# Nanobody mutations against a DUF4286 family protein

The target was a DUF4286 family protein from Pseudomonadota.

Target sequence: MSVAPHLLVVAVQVDPAVEKDWNDWYDKVHLPDIAGCPGFLSGARYQSVDEKGERHYLTVYELSNPDALKTSEFAKLRGWGPFVGKVTYTSRCYSRLTGEKAGS

Starting nanobody, numbered sequentially along the chain: QVQLVESGGGLVQAGGSLRLSCAASGYTGSFYSEGWFRQAPGKEREGVAAMYTGYGFTLYADSVKGRFTISRDKGKNTVYLQMDSLKPEDTATYYCAAISRRKIPQGDYHWGQGTQVTVSS

This is the structural model for those sequences.
Amino acid sequence: MSVAPHLLVVAVQVDPAVEKDWNDWYDKVHLPDIAGCPGFLSGARYQSVDEKGERHYLTVYELSNPDALKTSEFAKLRGWGPFVGKVTYTSRCYSRLTGEKAGS
Amino acid sequence: QVQLVESGGGLVQAGGSLRLSCAASGYTGSFYSEGWFRQAPGKEREGVAAMYTGYGFTLYADSVKGRFTISRDKGKNTVYLQMDSLKPEDTATYYCAAISRRKIPQGDYHWGQGTQVTVSS
Repeated sequence: MSVAPHLLVVAVQVDPAVEKDWNDWYDKVHLPDIAGCPGFLSGARYQSVDEKGERHYLTVYELSNPDALKTSEFAKLRGWGPFVGKVTYTSRCYSRLTGEKAGS
Repeated sequence: QVQLVESGGGLVQAGGSLRLSCAASGYTGSFYSEGWFRQAPGKEREGVAAMYTGYGFTLYADSVKGRFTISRDKGKNTVYLQMDSLKPEDTATYYCAAISRRKIPQGDYHWGQGTQVTVSS
């Protein structure tokens, strides 16, 4: 209904050799785990291909409050599991400045 | 205290099959992840197979895909590795490993003692 007050945004590139297994793990294990943490409202994954033909992945988690990132539940589940060392990533929390719903 | 005990290792000719078992005790809940690793002499330990049973996800090393199958028996708290079409390159010590739900940090596994698999040509 409403636009989320905070986001956790994770941008990732992954070693092509494990990309298929990494995507399957992320979709079946990691995304549900993280999105189920207290203070997490939703999670969605996106992809893009840049001008050099390299694939970029983005995960956007909607948060009810920034303290969602400080829970023991999130601390236990964060990270790349069996794919540690196979990803290059950044992670940043954003707070909403303004919000509009499209098509209203 | 979680204890993992492997069995089913041995000597087998190339092309043969073995089934490894890993019995877990000292833990009453479900594991987050269960798997098999192996280490051959002079090589680093490598992951062979893993299962995240509650998520319907399994993962295999490329070298064993189509030949090895990980499974579990809910009633016996036992994880299996069915190894078919064995090759001399599969010769290694095989370790069972598990992560409990109360410990979901990367690299914090409970380990078995290992069982030897030797595949002769």

All structures and effects on binding described here were computed, not measured.

## Step 1: glycine 54 to lysine, arginine 102 to asparagine, isoleucine 104 to valine

The nanobody's Gly54, in CDR2, had no stable contact. In CDR3, Arg102 grazed target Lys76, and Ile104 rested against target Lys76 and Leu77. Predicted affinity increased, and this variant became the baseline, the design on which further mutations were made.

Lys54 just reached target Asp33, Asn102 still grazed Lys76, and Val104 lost contact, while the nanobody's Tyr55 gained packing against target Pro32. A positive charge near Asp33 may have helped, but no mutation could be credited individually.

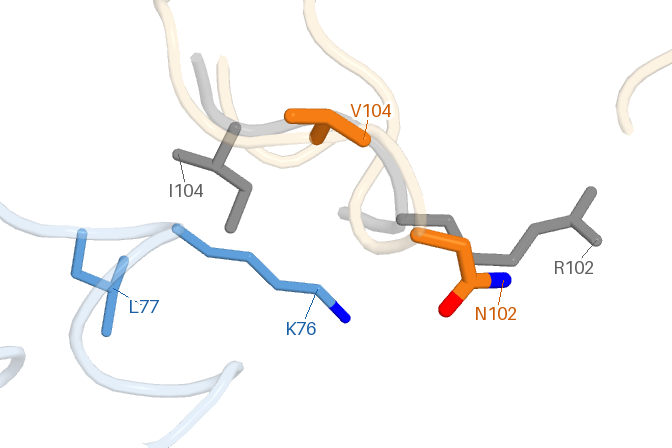
Arginine 102 to asparagine and isoleucine 104 to valine near target Lys76 and Leu77, with old side chains gray, new ones orange and target residues blue. Only one of the repeated predictions is pictured each time, with dashes for its possible hydrogen bonds; some don't hold up in repeat predictions, and the text doesn't count them.

## Step 2: lysine 54 to arginine, phenylalanine 57 to methionine, leucine 59 to serine

In CDR2, Lys54 brushed target Asp33, Phe57 lay across target Asp24, Trp25, Lys28 and Val29, and Leu59 met target Asp21 and Phe83. The mutations were predicted to impair binding severely, and the baseline stayed.

No reliable complex emerged. Exchanging a flat ring for a flexible chain, and leucine for a small polar residue, probably weakened the nonpolar contact.

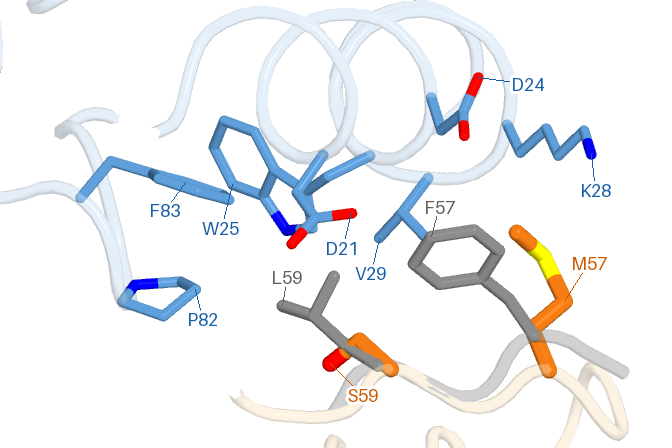
Phenylalanine 57 to methionine and leucine 59 to serine, overlaid on the earlier pose near target Asp21, Trp25, Val29 and Phe83.

## Step 3: serine 100 to asparagine

Ser100, in CDR3, had no persistent contact with the target. Its replacement was predicted to improve binding and was carried forward.

Asn100 only skimmed target Lys76, too little to explain the gain. However, in this new baseline the nanobody's Lys54 formed a salt bridge with target Asp33, and its Asn102 hydrogen-bonded to the backbone of the target's Lys76 to Gly81 stretch. Asn100 may have acted indirectly, by settling CDR3.

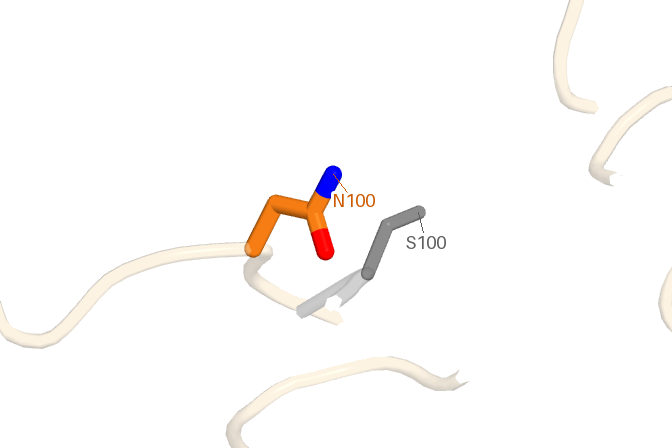
Serine 100 to asparagine, with no target residue near enough to draw.

## Step 4: tyrosine 52 to proline, lysine 54 to asparagine, leucine 59 to isoleucine

In CDR2, Tyr52 leaned on target Trp25 and Val29, Lys54 paired with target Asp33, and Leu59 touched target Asp21 and Phe83. Predicted affinity decreased sharply, so the variant was dropped.

Its position on the target was uncertain. Proline removed an aromatic ring and may have distorted CDR2, while asparagine gave up the charge pairing.

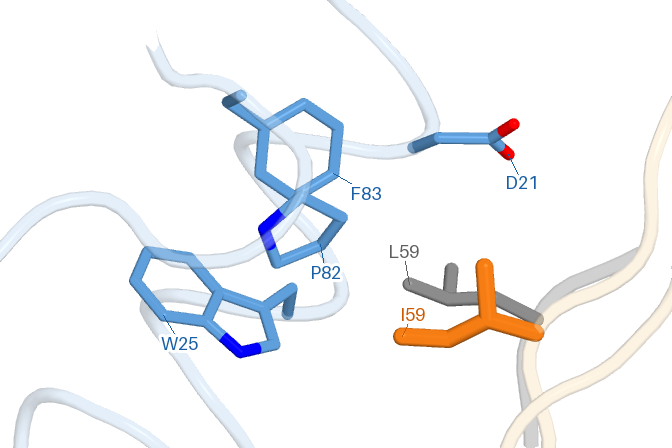
Leucine 59 to isoleucine, overlaid on the earlier pose near target Asp21, Trp25, Pro82 and Phe83.

## Step 5: tyrosine 55 to alanine

Tyr55, in CDR2, packed against target Val29, Pro32 and Asp33, and hydrogen-bonded to both the side chain and backbone of Asp33. The mutation was predicted to be harmful and was not kept.

Ala55 reached only Val29, and the nanobody's Tyr32 also lost its hydrogen bond to Asp33. Tyrosine probably suited this site by offering both a ring for packing and a hydrogen-bond donor.

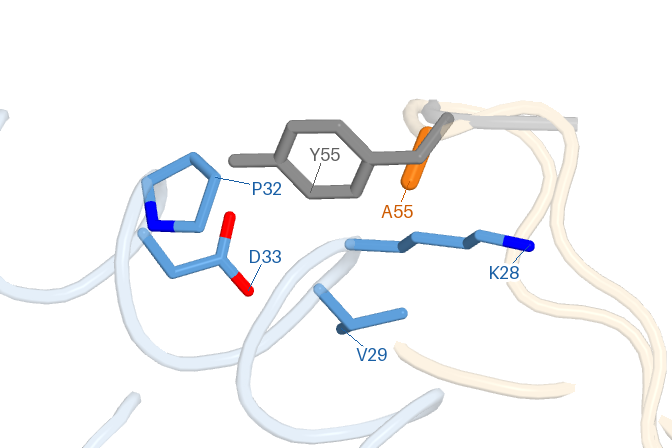
Tyrosine 55 to alanine beside target Lys28, Val29, Pro32 and Asp33.

## Step 6: glutamate 34 to methionine

Glu34, in CDR1, made no lasting target contact. Predicted affinity was essentially unchanged, and the baseline kept glutamate.

Met34 made no lasting contact either. The hydrogen bond from the nanobody's Tyr32 to target Asp33 disappeared, suggesting that it contributed little.

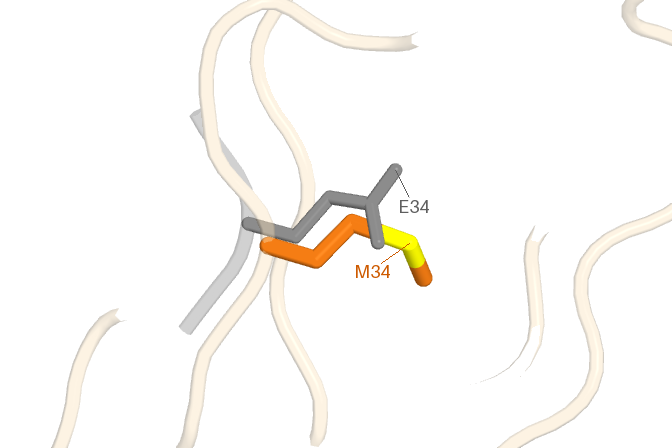
Glutamate 34 to methionine, with no target residue within drawing range.

## Step 7: asparagine 102 to arginine

Asn102, in CDR3, shared a backbone hydrogen bond with target Lys76, bonded to the backbones of target Leu77, Gly79 and Gly81, and packed along Leu77, Arg78 and Gly79. Restoring arginine was predicted to impair binding greatly, and asparagine stayed.

Arg102 merely grazed Lys76. A short amide, able to donate and accept hydrogen bonds, apparently fitted this backbone better than a long cation near the target's positive Lys76 and Arg78.

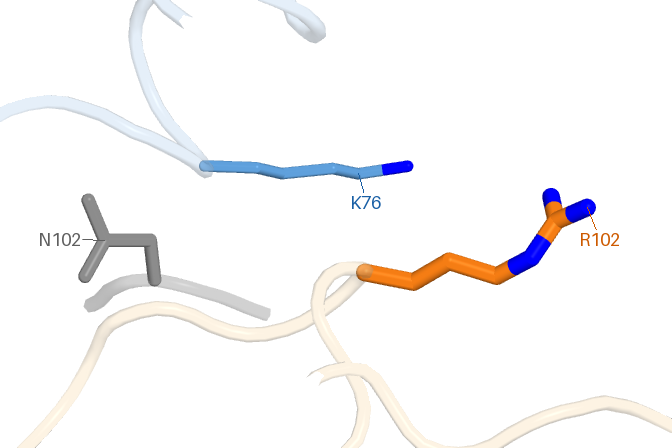
Asparagine 102 to arginine near target Lys76, with the old nanobody overlaid on the new pose.

## Step 8: lysine 54 to glycine, asparagine 102 to arginine, valine 104 to isoleucine

Lys54 paired with target Asp33, Asn102 gripped the target loop around Gly79, and Val104 brushed target Gly81 and Val84. Undoing step 1 brought a large decrease in predicted affinity and was rejected.

No dependable pose was found. Given step 7, Arg102 could have accounted for much of the loss.

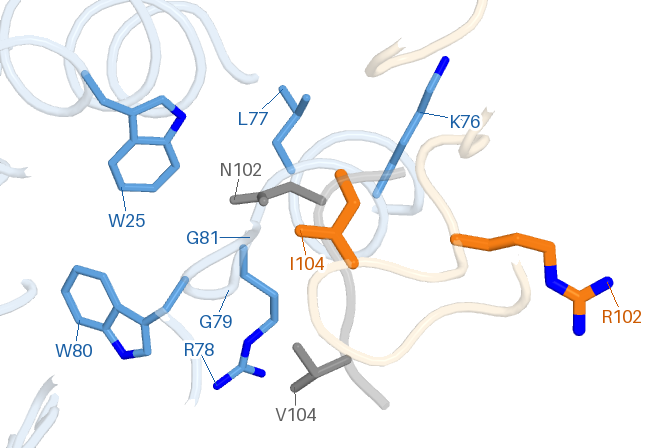
Asparagine 102 to arginine and valine 104 to isoleucine, overlaid on the earlier pose near target Lys76 to Gly81.

## Step 9: tyrosine 52 to glutamine, phenylalanine 57 to histidine, asparagine 100 to serine

Tyr52 and Phe57 both covered target Trp25 and Val29, while Asn100 skimmed target Lys76. The set was predicted to be very harmful and was discarded.

The nanobody could not be placed reliably. Smaller, more polar residues probably suited the hydrophobic patch poorly, and the helpful mutation of step 3 was also undone.

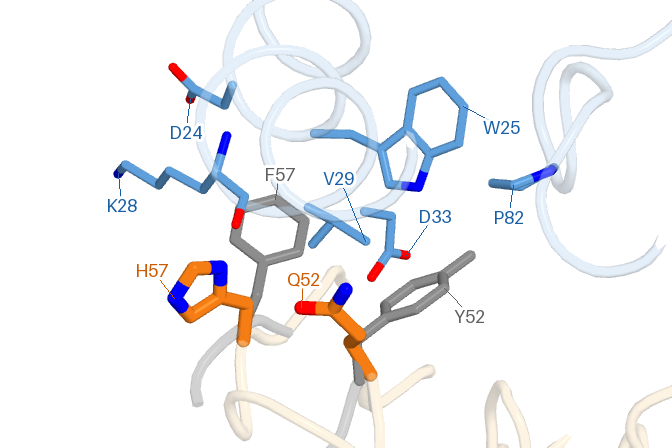
Tyrosine 52 to glutamine and phenylalanine 57 to histidine, overlaid on the earlier pose near target Asp24, Trp25, Lys28 and Val29.

## Step 10: tyrosine 52 to arginine, asparagine 102 to glutamine, valine 104 to threonine

Tyr52 touched target Trp25 and Val29, Asn102 bonded to the target's loop backbone, and Val104 lay lightly against target Gly81 and Val84. Predicted affinity decreased steeply, leaving the baseline in place.

The modelled complex was unreliable. Glutamine kept the amide but may have been too long, and Arg52 put a charge on a nonpolar patch. Either could have been responsible.

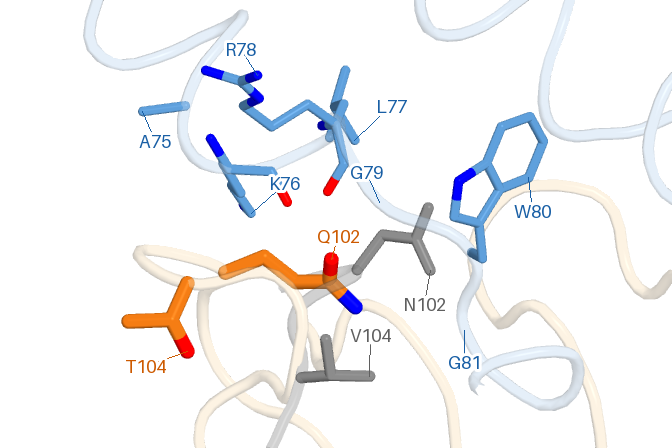
Asparagine 102 to glutamine and valine 104 to threonine, overlaid on the earlier pose near target Ala75 to Gly81.

## Step 11: leucine 59 to phenylalanine, asparagine 102 to tyrosine, valine 104 to proline

Leu59 met target Asp21 and Phe83, Asn102 held the target loop, and Val104 grazed its Gly81 and Val84. These mutations were predicted to impair binding badly and were set aside.

No trustworthy pose resulted. Tyrosine was probably too bulky for asparagine's place, and proline may have bent CDR3.

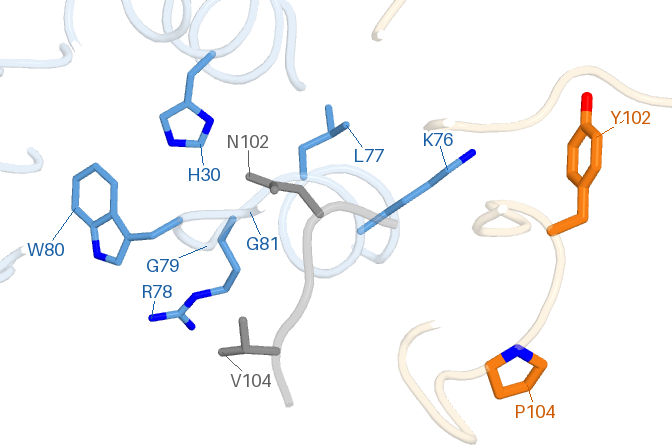
Asparagine 102 to tyrosine and valine 104 to proline, overlaid on the earlier pose near target His30 and Lys76 to Gly81.

## Step 12: tyrosine 55 to serine, asparagine 100 to glutamate, asparagine 102 to serine

Tyr55 bonded to target Asp33, Asn100 skimmed target Lys76, and Asn102 bonded along the adjoining loop. A large decrease in predicted affinity ruled the variant out.

The nanobody shifted: Ser55 only brushed target Lys28 and Val29, Glu100 had no stable contact, and Ser102 grazed Lys76. Lys54 lost its salt bridge, and the nanobody's Arg101 left Lys76. Both anchoring regions seemed to have loosened together.

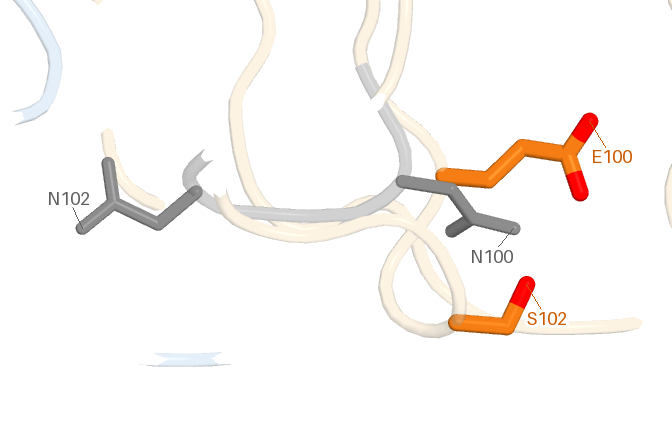
Asparagine 100 to glutamate and asparagine 102 to serine, with the old nanobody overlaid on the new pose and no target residue near enough to draw.

## Step 13: threonine 53 to isoleucine, lysine 103 to aspartate, glutamine 106 to glutamate

Thr53 in CDR2 and Gln106 in CDR3 had no stable contacts, while Lys103, in CDR3, grazed target Arg78. The combination was predicted to be helpful and became the baseline.

Asp103 formed a salt bridge with Arg78 and packed against target Gly79, while Ile53 and Glu106 made no stable contact. The nanobody's Asn102 gave up its packing on Gly79 and its bond to target Gly81. Removing a positive charge beside Arg78 plausibly helped, though that mutation was not tested alone.

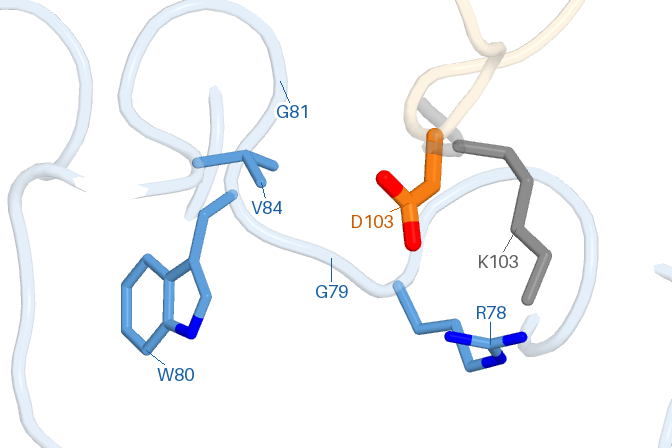
Lysine 103 to aspartate beside target Arg78, Gly79, Trp80, Gly81 and Val84.

## Step 14: phenylalanine 57 to isoleucine

Phe57 spanned Asp24, Trp25, Lys28 and Val29 on a target helix. Predicted affinity decreased markedly, and phenylalanine was retained.

Ile57 touched only Lys28 and Val29, and the nanobody's Asn102 stopped packing against target Arg78. Hydrophobicity alone seemed insufficient: the broad ring was probably needed to reach Trp25.

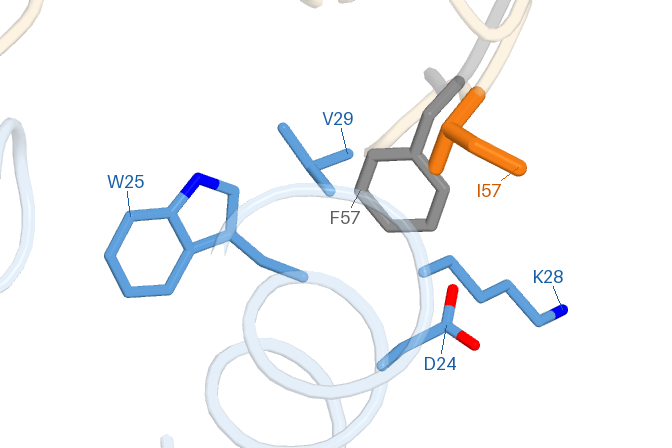
Phenylalanine 57 to isoleucine against target Asp24, Trp25, Lys28 and Val29.

## Step 15: leucine 59 to tyrosine, arginine 101 to valine, asparagine 102 to valine

Leu59 touched target Asp21 and Phe83. In CDR3, Arg101 rested on target Lys76, and Asn102 bonded to the target backbone from Lys76 to Gly79. The set was predicted to be strongly harmful and was not adopted.

Tyr59 lost Phe83, while Val101 still touched Lys76. Val102 packed along the loop and kept the backbone bond to Lys76, but its side chain could not hydrogen-bond, a likely part of the cost.

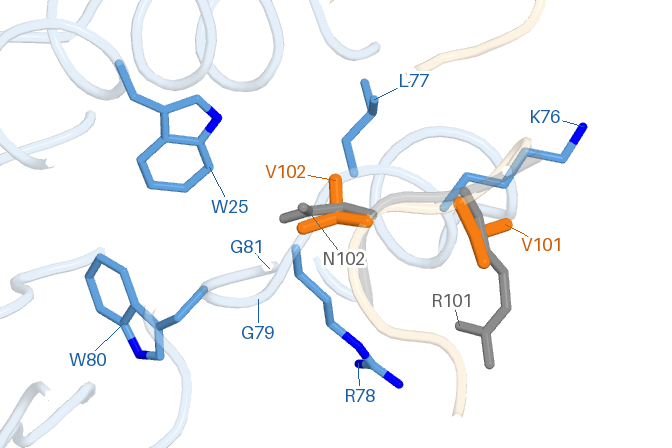
Arginine 101 to valine and asparagine 102 to valine near target Trp25 and Lys76 to Gly81.

## Step 16: aspartate 103 to isoleucine

Asp103 paired with target Arg78 and touched target Gly79. The mutation was predicted to be harmless but no improvement, so aspartate stayed.

Ile103 packed against target Gly81 instead. The nanobody also lost the salt bridge from Lys54 to target Asp33 and Asn102's packing on Arg78. Neither salt bridge appeared essential, so shedding lysine may have mattered more in step 13 than gaining aspartate.

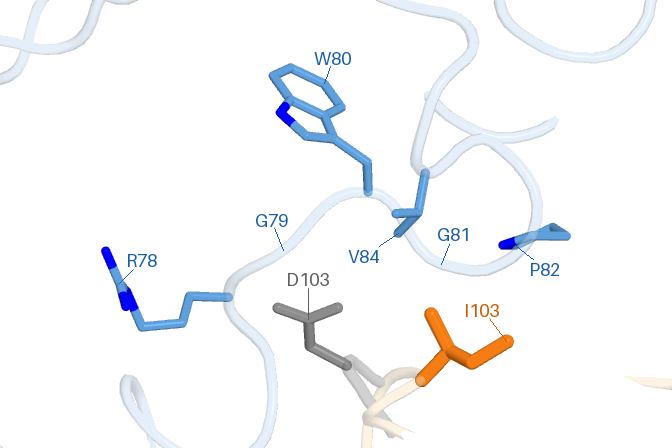
Aspartate 103 to isoleucine near target Arg78, Gly79, Gly81 and Val84.

## Step 17: tyrosine 55 to arginine, phenylalanine 57 to glutamine, arginine 101 to lysine

Tyr55 engaged target Val29, Pro32 and Asp33, Phe57 covered the helix around target Trp25, and Arg101 lay against target Lys76. Predicted affinity decreased, and the baseline stood.

Arg55 packed against Val29 and Pro32, bonded to the Pro32 backbone and paired with Asp33, which Lys54 released. Gln57 hydrogen-bonded to target Asp24 but lost Trp25, and Lys101 still touched Lys76. The new polar contacts may have partly offset the missing rings.

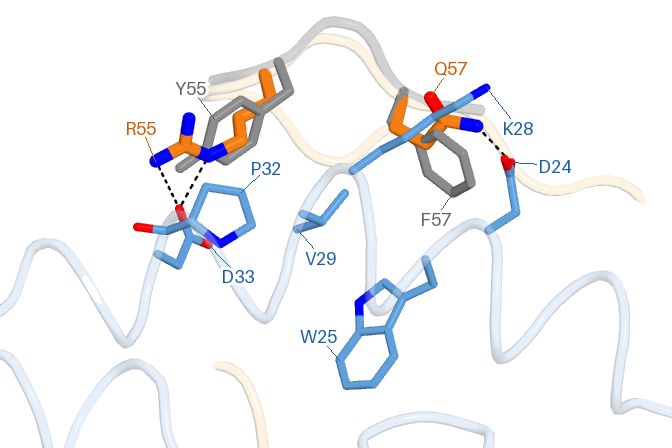
Tyrosine 55 to arginine and phenylalanine 57 to glutamine near target Asp24, Trp25, Val29, Pro32 and Asp33.

## Step 18: lysine 54 to histidine, phenylalanine 57 to aspartate, asparagine 100 to glutamine

Lys54 paired with target Asp33, Phe57 packed from target Asp24 to Val29, and Asn100 skimmed target Lys76. The mutations were predicted to impair binding heavily and were abandoned.

No credible pose emerged. Asp57 was the likeliest cause, since it removed the ring and put a negative charge near Asp24.

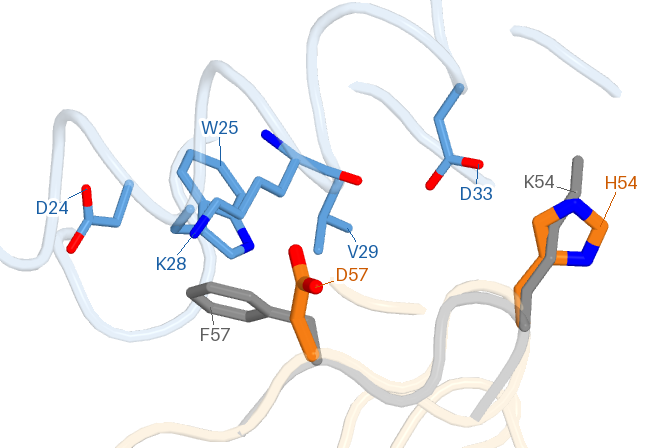
Lysine 54 to histidine and phenylalanine 57 to aspartate, overlaid on the earlier pose near target Asp24, Trp25, Val29 and Asp33.

## Step 19: tyrosine 55 to asparagine, asparagine 102 to serine, aspartate 103 to alanine

Tyr55 bonded to target Asp33, Asn102 to the target's loop backbone, and Asp103 to target Arg78. Predicted affinity decreased greatly, and the baseline was kept.

Asn55 bonded only to the backbone of target Lys28, Ser102 held target Lys76 and Leu77 but no more of the loop, and Ala103 grazed Lys76. The shorter reach at positions 55 and 102 probably mattered most.

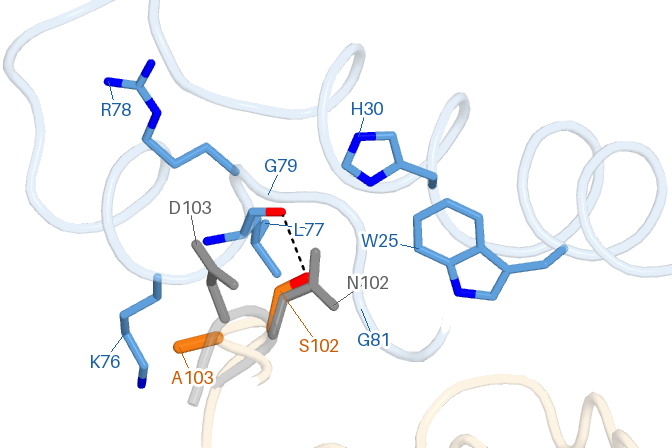
Asparagine 102 to serine and aspartate 103 to alanine near target Trp25, His30 and Lys76 to Gly79.

## The final design

The best design came from step 13 and combined the mutations of steps 1, 3 and 13. Its predicted affinity was far above that of the starting nanobody, and its interface was modelled with confidence.

Final sequence: QVQLVESGGGLVQAGGSLRLSCAASGYTGSFYSEGWFRQAPGKEREGVAAMYIKYGFTLYADSVKGRFTISRDKGKNTVYLQMDSLKPEDTATYYCAAINRNDVPEGDYHWGQGTQVTVSS

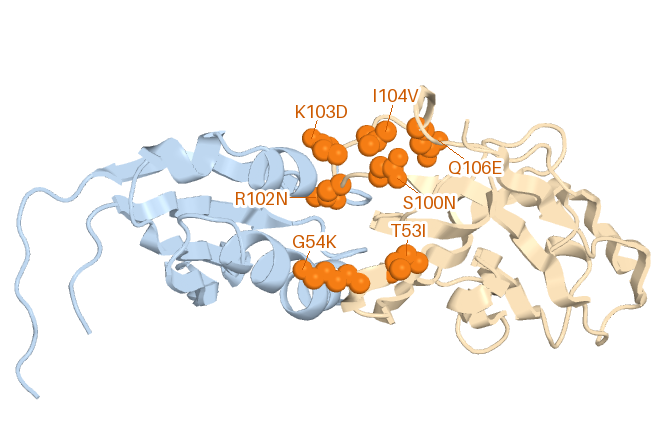
The final complex, with the target pale blue, the nanobody pale orange and side chains that differ from the start as orange spheres.

## What this target wants from a binder

The predictions favored two anchoring regions. In CDR2, they favored a broad aromatic ring at position 57 over target Trp25 and Val29, and tyrosine at 55 to pack against target Pro32 and bond to Asp33. Tyr52 and Leu59 extended this nonpolar surface and Lys54 complemented Asp33, although none of the three was mutated alone.

In CDR3, they favored asparagine at 102, a short amide that bonded to the target backbone from Leu77 to Gly79, along with asparagine at 100, whose benefit seemed indirect. Position 103 accepted either aspartate or isoleucine.

The predictions argued against losing the rings at 55 and 57, against replacing Asn102, and, more tentatively, against positive side chains at 102 or 103 beside target Arg78. Ring packing and backbone hydrogen bonds appeared to matter more than any single salt bridge.